# Mutating a minibinder against a Spirosomataceae cytochrome c

The starting design is an 87-residue helical minibinder that lays its second helix against cytochrome c from Spirosomataceae, with its first and third helices adding contacts. All structures and outcomes here come from computation, with no affinity measured.

Target sequence, possibly one domain of the protein: MNKYLKVPVLVLSALFLLSSCQSAEQIKLEQYYIGGKVIYEQNCANCHQKDGKGLQNLYPPLAGSDYLQNKAQVIRVIKNGLTGAIKVNGKIYNQPMPANSQLQNLDIAEVVTYIYNEWANEKEITTVEEVEKALKQP

Starting design: GPEEKIEIIDEYFDGLYDESFSLTKPEAYEVIRYLRYYRELAKKALEKLILNGKESREQLKAYIRIFSVMSEHINSIEEILFSLYGN

Predicted structure:
Amino acid sequence: MNKYLKVPVLVLSALFLLSSCQSAEQIKLEQYYIGGKVIYEQNCANCHQKDGKGLQNLYPPLAGSDYLQNKAQVIRVIKNGLTGAIKVNGKIYNQPMPANSQLQNLDIAEVVTYIYNEWANEKEITTVEEVEKALKQP
Amino acid sequence: GPEEKIEIIDEYFDGLYDESFSLTKPEAYEVIRYLRYYRELAKKALEKLILNGKESREQLKAYIRIFSVMSEHINSIEEILFSLYGN
């Protein structure tokens, strides 16, 4: 057993009132969601906004976006950026999206988990393995 | 005092630095996720303490310092583990 996962010195004392039993799967999803939210706020929200609605003619929405139907493509766009015109919900967007080459595969797995949990009604983890697979495809 | 808590934090992370080369990739990712999660919980707890106004200025300074030391360690271990096991 990894002792470093059992000794969160100061956090457990502050959260002593935790009474609910969460499954290991629920805790793992929460870890991805919380980590992903931080990454989204730091790297994505300036353009796509905290509510995921984008900015009218410049930045497409993520909330309610038909572009989210292809997760592998979303993963590639997050890592590599996007140039050229795209259509989202019938509307044309042509503002370049910068690459996020600094993001590790775990970072992308977390932020995609957050995005899909919030705006695609998907209560599942996007795994690092899914991210790796998507990034190997052109 | 805060020094005692900082010593406990430093000792924990010293152990984690020492073990960093012995982790599997899944274990390293688990460590990263775990530390991110607890950093965020601690941040939210600290924000609540600041907003409720019940703690003295010295108590809040101590809590902020403890959080800052923990956060710097988490940033360092993430950097190390991503260097060893990342993309």

On the binder's second helix, Tyr29, Ile32 and Arg33 meet the target's Leu106, while Tyr37 and Glu40 meet its Ile34. Binder Lys25 and Arg36 form salt bridges. The first helix lies along the target's N-terminal stretch, and binder Phe82 and Asn87 reach target Gln104.

## E19G

What happens when first-helix Glu19 loses its side chain?

The predicted binding is about the same. Binder Glu19 rests against target Tyr4, whereas glycine makes no lasting contact. The pose shifts and binder Tyr12 loses its hydrogen bond to that tyrosine's backbone, suggesting these contacts are dispensable. The starting design stays.

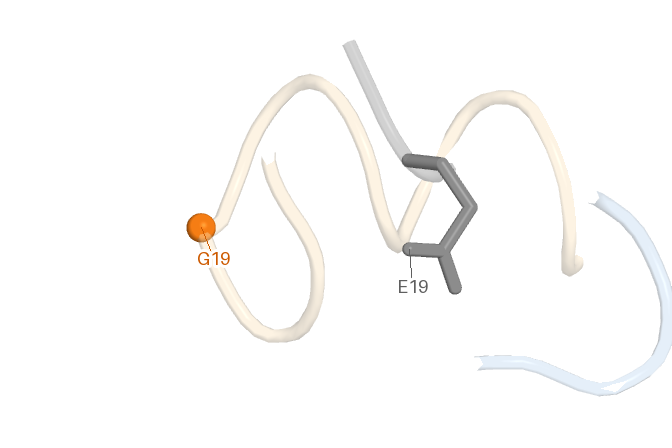
E19G with the old binder overlaid on the new pose, the old side chain gray and the new orange; target residues, blue in these close-ups, are too distant to appear. Only one of the repeated predictions is pictured each time, with dashes for its possible hydrogen bonds; some don't hold up in repeat predictions, and the text doesn't count them.

## R36K

Can lysine stand in for the second helix's Arg36?

R36K is far less likely to bind, by the model. Arginine bridges to target Asp107 and Glu110, and with lysine the binder has no reliable placement. Both are positive, so arginine's reach and broad guanidinium group probably matter. Arg36 stays.

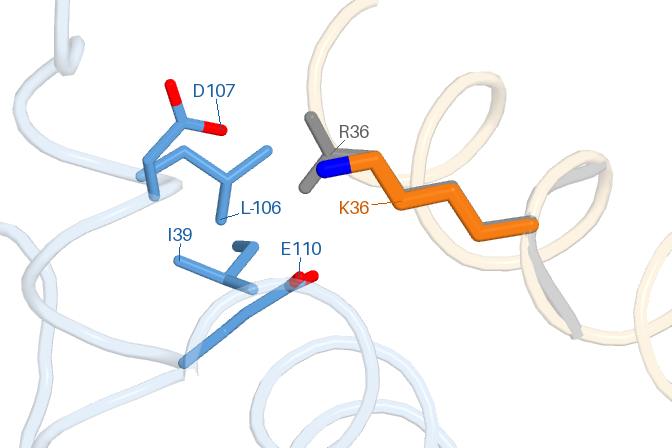
R36K overlaid on the earlier pose, with target Ile39, Leu106, Asp107 and Glu110.

## I9M

How does a flexible methionine fare at first-helix position 9?

It scores level with the starting design and is not kept. Neither residue holds a steady target contact. Binder Tyr34 loses its hydrogen bond to the backbone of target Leu5 and its contact with Pro8, at no apparent cost.

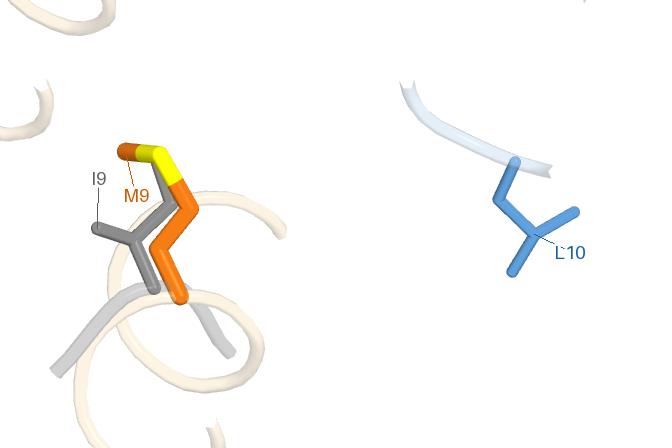
I9M with target Leu10.

## R33E, Y37F and F82L

What follows from reversing a charge and trimming two aromatic residues?

The variant is a much poorer predicted binder and is dropped. In the starting design, Arg33 hydrogen-bonds to target Gln31 and lies against Tyr32 and Leu106. Binder Tyr37 covers target Glu30, Gln31 and Ile34, while Phe82 meets target Gln104 and Leu106. The variant's placement is uncertain, and no single mutation can be blamed.

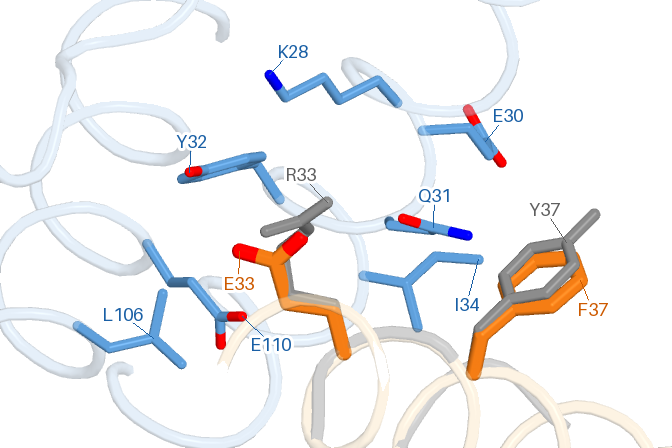
R33E and Y37F overlaid on the earlier pose, with target residues including Gln31, Ile34 and Leu106.

## L16F, Y29W and Y34R

How do two larger rings and a new arginine affect the design?

Together they are expected to reduce affinity sharply, and none is kept. The original Leu16 touches target Tyr4, Tyr29 touches target Leu106 and Val128, and Tyr34 touches target Leu5 and Pro8. Crowding or the added charge could be responsible, but the model gives no dependable complex to check.

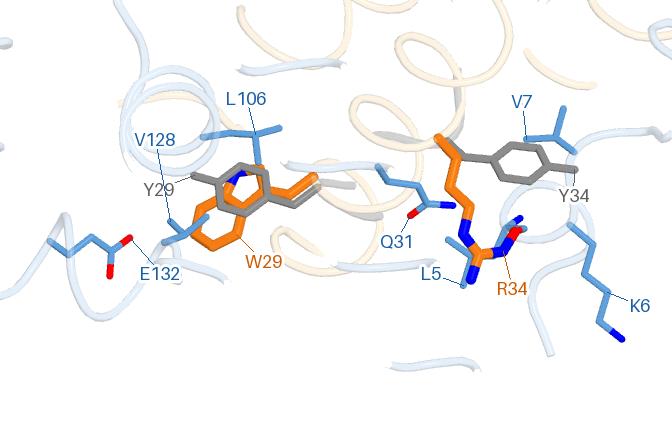
Y34R and Y29W with target residues including Leu5, Leu106 and Val128.

## Y37H

Does one ring substitute for another at position 37?

Histidine scores far below tyrosine, which stays. The model cannot place this variant with confidence. Histidine is smaller and more polar, so it may cover target Glu30, Gln31 and Ile34 less well.

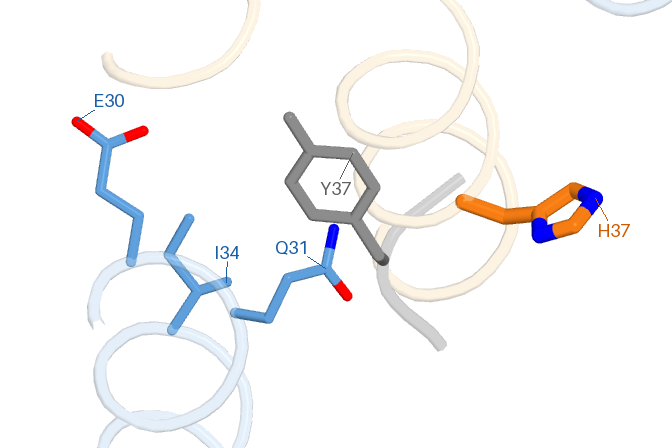
Y37H with target Glu30, Gln31 and Ile34.

## R33T

What does a short, polar threonine do at position 33?

The mutation makes binding much less likely, by the model, and is discarded. No trustworthy pose emerges. Threonine may fall short of arginine's hydrogen bond to target Gln31 while bringing a hydroxyl near the largely nonpolar Tyr32 and Leu106.

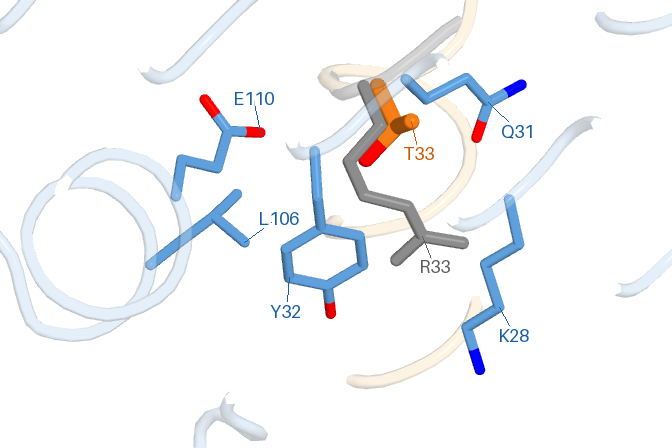
R33T overlaid on the earlier pose, with target Lys28, Gln31, Tyr32, Leu106 and Glu110.

## E40D

What if the second helix's Glu40 is one carbon shorter?

E40D is a far poorer predicted binder, so Glu40 stays. Glutamate leans against target Ile34, while the aspartate variant's docking is uncertain. The extra methylene plausibly supplies nonpolar contact, and aspartate is also less suited to helices.

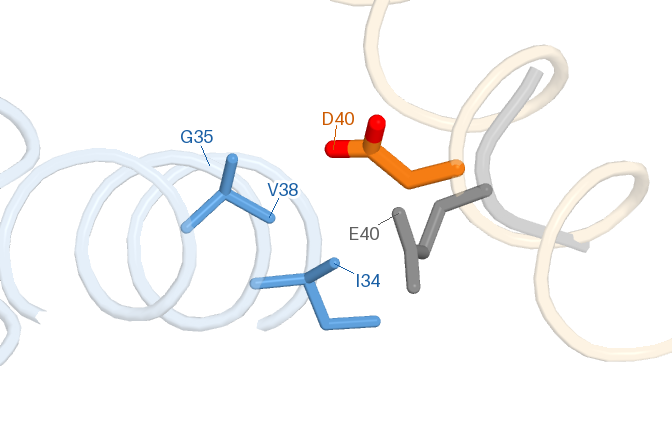
E40D with target Ile34, Gly35 and Val38.

## Y29V, E30F and A45F

How does the second helix respond to losing one ring and gaining two?

This combination scores far below the best design so far and is set aside. It replaces Tyr29, which spans target Leu106 and Val128, Glu30, which touches target Leu5, and Ala45, which has no regular partner. With three changes and no convincing pose, the cause remains open.

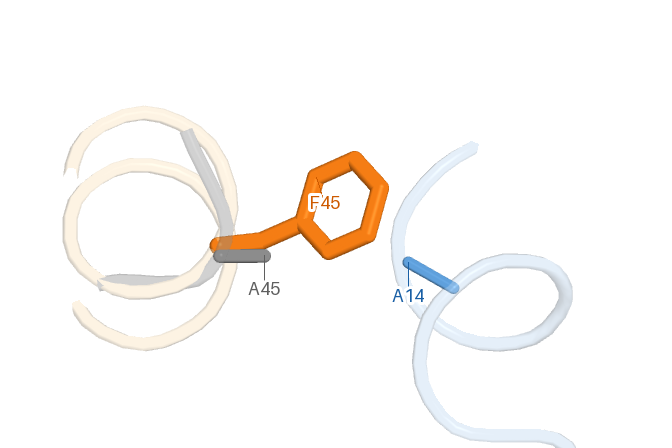
A45F overlaid on the earlier pose, with target Ala14.

## Y34L

How does leucine compare with the second helix's Tyr34?

Leucine is expected to reduce affinity greatly and is not adopted. It still touches target Leu5 but loses tyrosine's backbone hydrogen bond and Pro8 contact, and binder Arg33 leaves target Leu106. I9M loses the same Tyr34 contacts harmlessly, so those alone do not explain the drop.

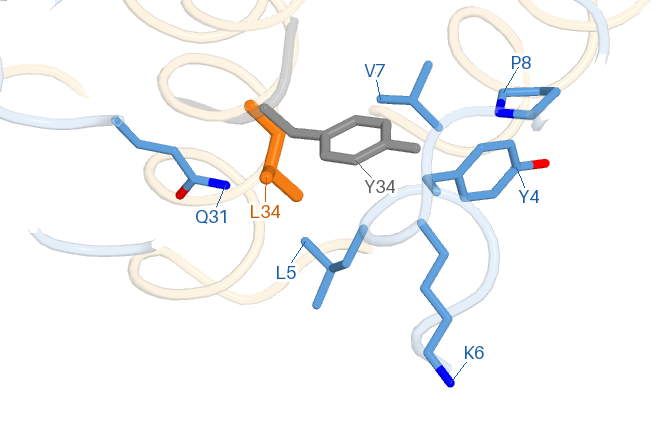
Y34L with target residues including Leu5, Pro8 and Gln31.

## E30D

What comes of shortening the binder's Glu30?

Predicted affinity hardly changes, and the starting design stays. Aspartate keeps the contact with target Leu5. Binder Tyr34 trades its hydrogen bond and Pro8 contact for target Gln31, and Arg33 trades target Leu106 for Lys28. These losses resemble those of Y34L, leaving that result unexplained.

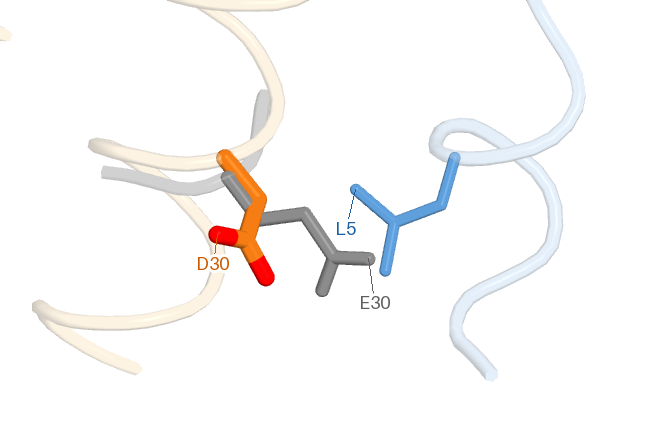
E30D with target Leu5.

## K5E, E19V and L41M

What is the effect of two first-helix mutations plus a methionine on the second helix?

The variant is a better predicted binder and becomes the best design so far. Glu5 meets target Leu5 and Pro8, where lysine had no steady partner. Met41 newly grazes target Ile34, and Val19 gives up glutamate's contact with target Tyr4. The pose also shifts, freeing binder Tyr12 and bringing Tyr63 against target Val7. All three mutations carry forward, with none individually credited.

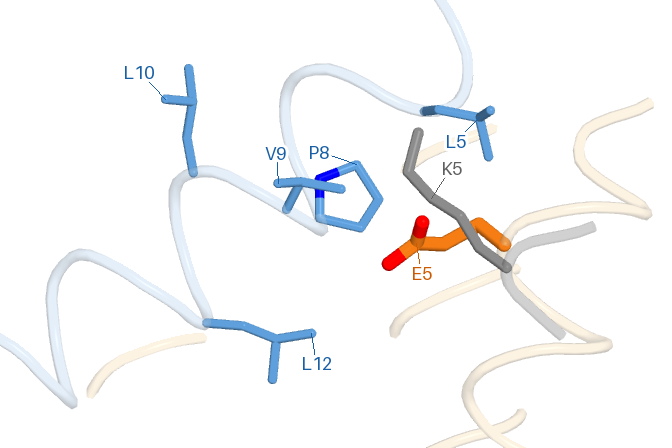
K5E with target Leu5, Pro8, Val9, Leu10 and Leu12.

## P26E

What does glutamate do in place of Pro26, near the start of the second helix?

It is expected to enhance affinity and joins the best design so far. Proline has no steady contact, whereas Glu26 brushes target Lys28. The pose shifts again, returning binder Tyr12, Leu16 and Val19 to target Tyr4, while the Glu5 contact with Pro8 and the Tyr63 contact disappear. Charge attraction to Lys28 may help, though no salt bridge appears.

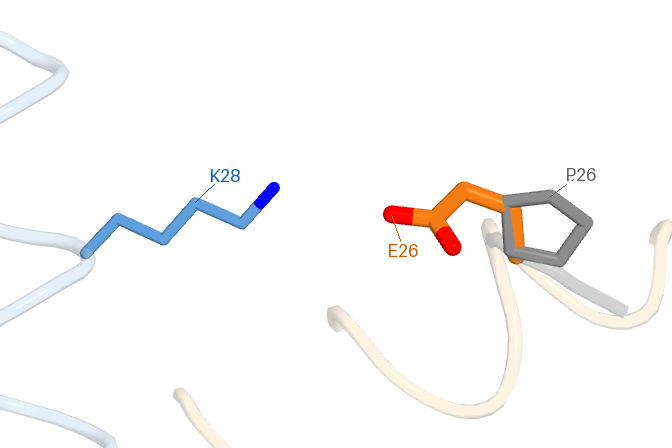
P26E with target Lys28.

## R33K

How does lysine perform at position 33?

R33K scores far below the best design so far, so arginine remains. The predicted complex becomes unreliable. Lysine keeps a positive charge that may repel target Lys28, and perhaps cannot offset it with arginine's hydrogen bond to Gln31 and broad contact surface.

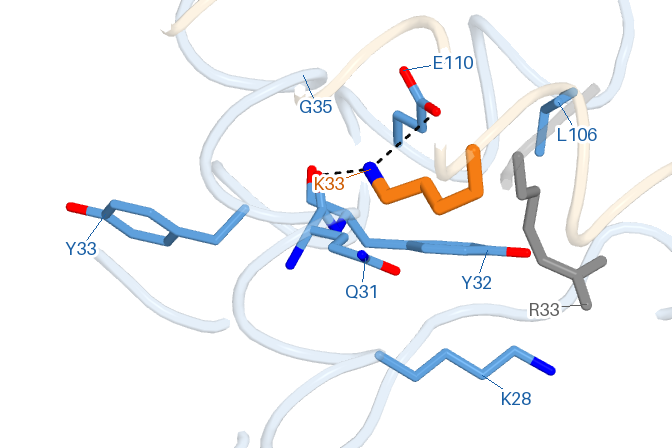
R33K with target residues including Lys28, Gln31, Tyr32 and Leu106.

## R33V

And what about valine at the same position?

This variant is more likely to bind, by the model, and becomes the best design so far. Val33 keeps the contacts with target Gln31, Tyr32 and Leu106, shedding both the hydrogen bond and the like charge beside Lys28. Binder Asn87 loses contact with target Asn105. Valine resembles threonine in shape, so being nonpolar may be what counts, although threonine was tried in an earlier design.

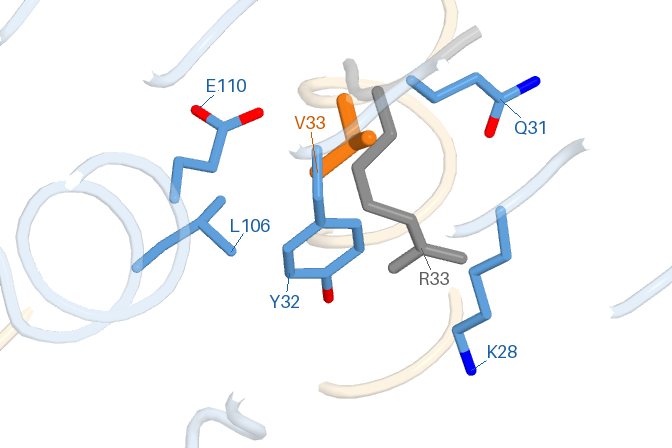
R33V with target Lys28, Gln31, Tyr32, Leu106 and Glu110.

## Y34Q

What happens when glutamine replaces Tyr34?

The two are about equally likely to bind, by the model, and tyrosine stays. By now binder Tyr34 only grazes target Gln31, as glutamine does. The contrast with Y34L may reflect the shifted pose or glutamine's polarity.

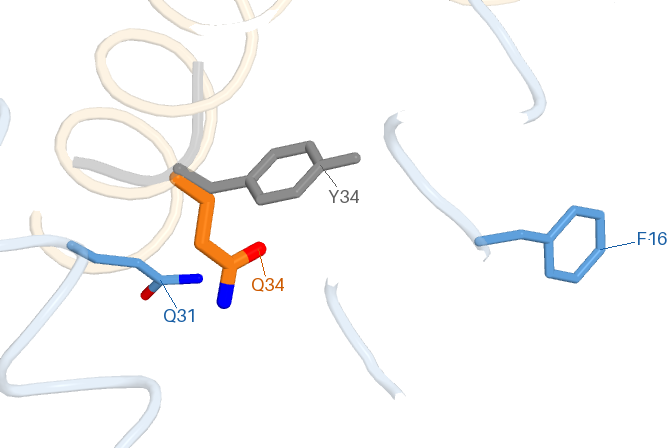
Y34Q with target Phe16 and Gln31.

## I8E, Y29D and M70F

How does the design fare with one mutation in each helix?

It is a much poorer predicted binder, and the mutations are dropped. Asp29 retains target Leu106 but loses tyrosine's contact with Val128. Positions 8 and 70, previously without steady contacts, now reach the target: Glu8 brushes Pro8 and Val9, and Phe70 meets Val11. The first helix gains other contacts too. Putting a charge against Leu106 is a plausible cost, but it is not isolated.

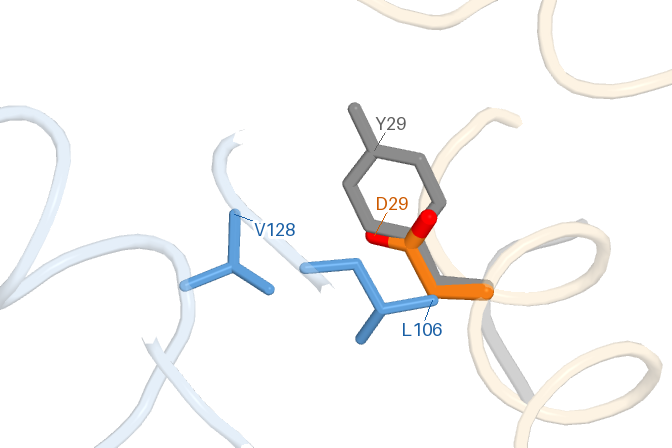
Y29D with target Leu106 and Val128.

## What this target wants from a binder

The best design overall carries K5E, E19V, P26E, R33V and L41M. It is a far better predicted binder than the start, with a confidently modelled interface.

Final design: GPEEEIEIIDEYFDGLYDVSFSLTKEEAYEVIVYLRYYREMAKKALEKLILNGKESREQLKAYIRIFSVMSEHINSIEEILFSLYGN

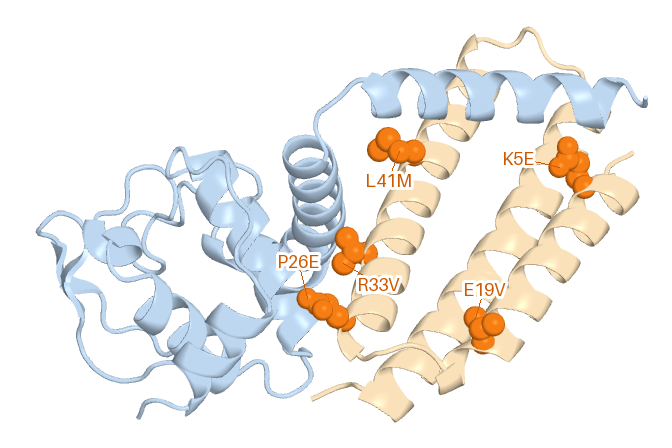
The final complex, target pale blue and binder pale orange, with side chains that differ from the start as orange spheres.

The predictions favor an interface carried by the binder's second helix. Tyr29, Ile32 and Val33, joined by third-helix Phe82, offer nonpolar surface to target Leu106. Binder Tyr37, Glu40 and Met41 cover target Ile34, with a large ring favored at 37 and the longer acid at 40. Charges are complementary: binder Arg36 pairs with target Asp107 and Glu110, and Lys25 with target Glu132. Near target Lys28, glutamate is favored at 26 and a small nonpolar side chain at 33.

The predictions disfavor lysine at 33 or 36, threonine at 33, histidine at 37, aspartate at 40 and, in the starting design, leucine at 34. Every variant replacing Tyr29 also scores much lower, though always alongside other mutations. Contacts with the target's N-terminal stretch come and go, and adding more does not reliably improve predicted binding.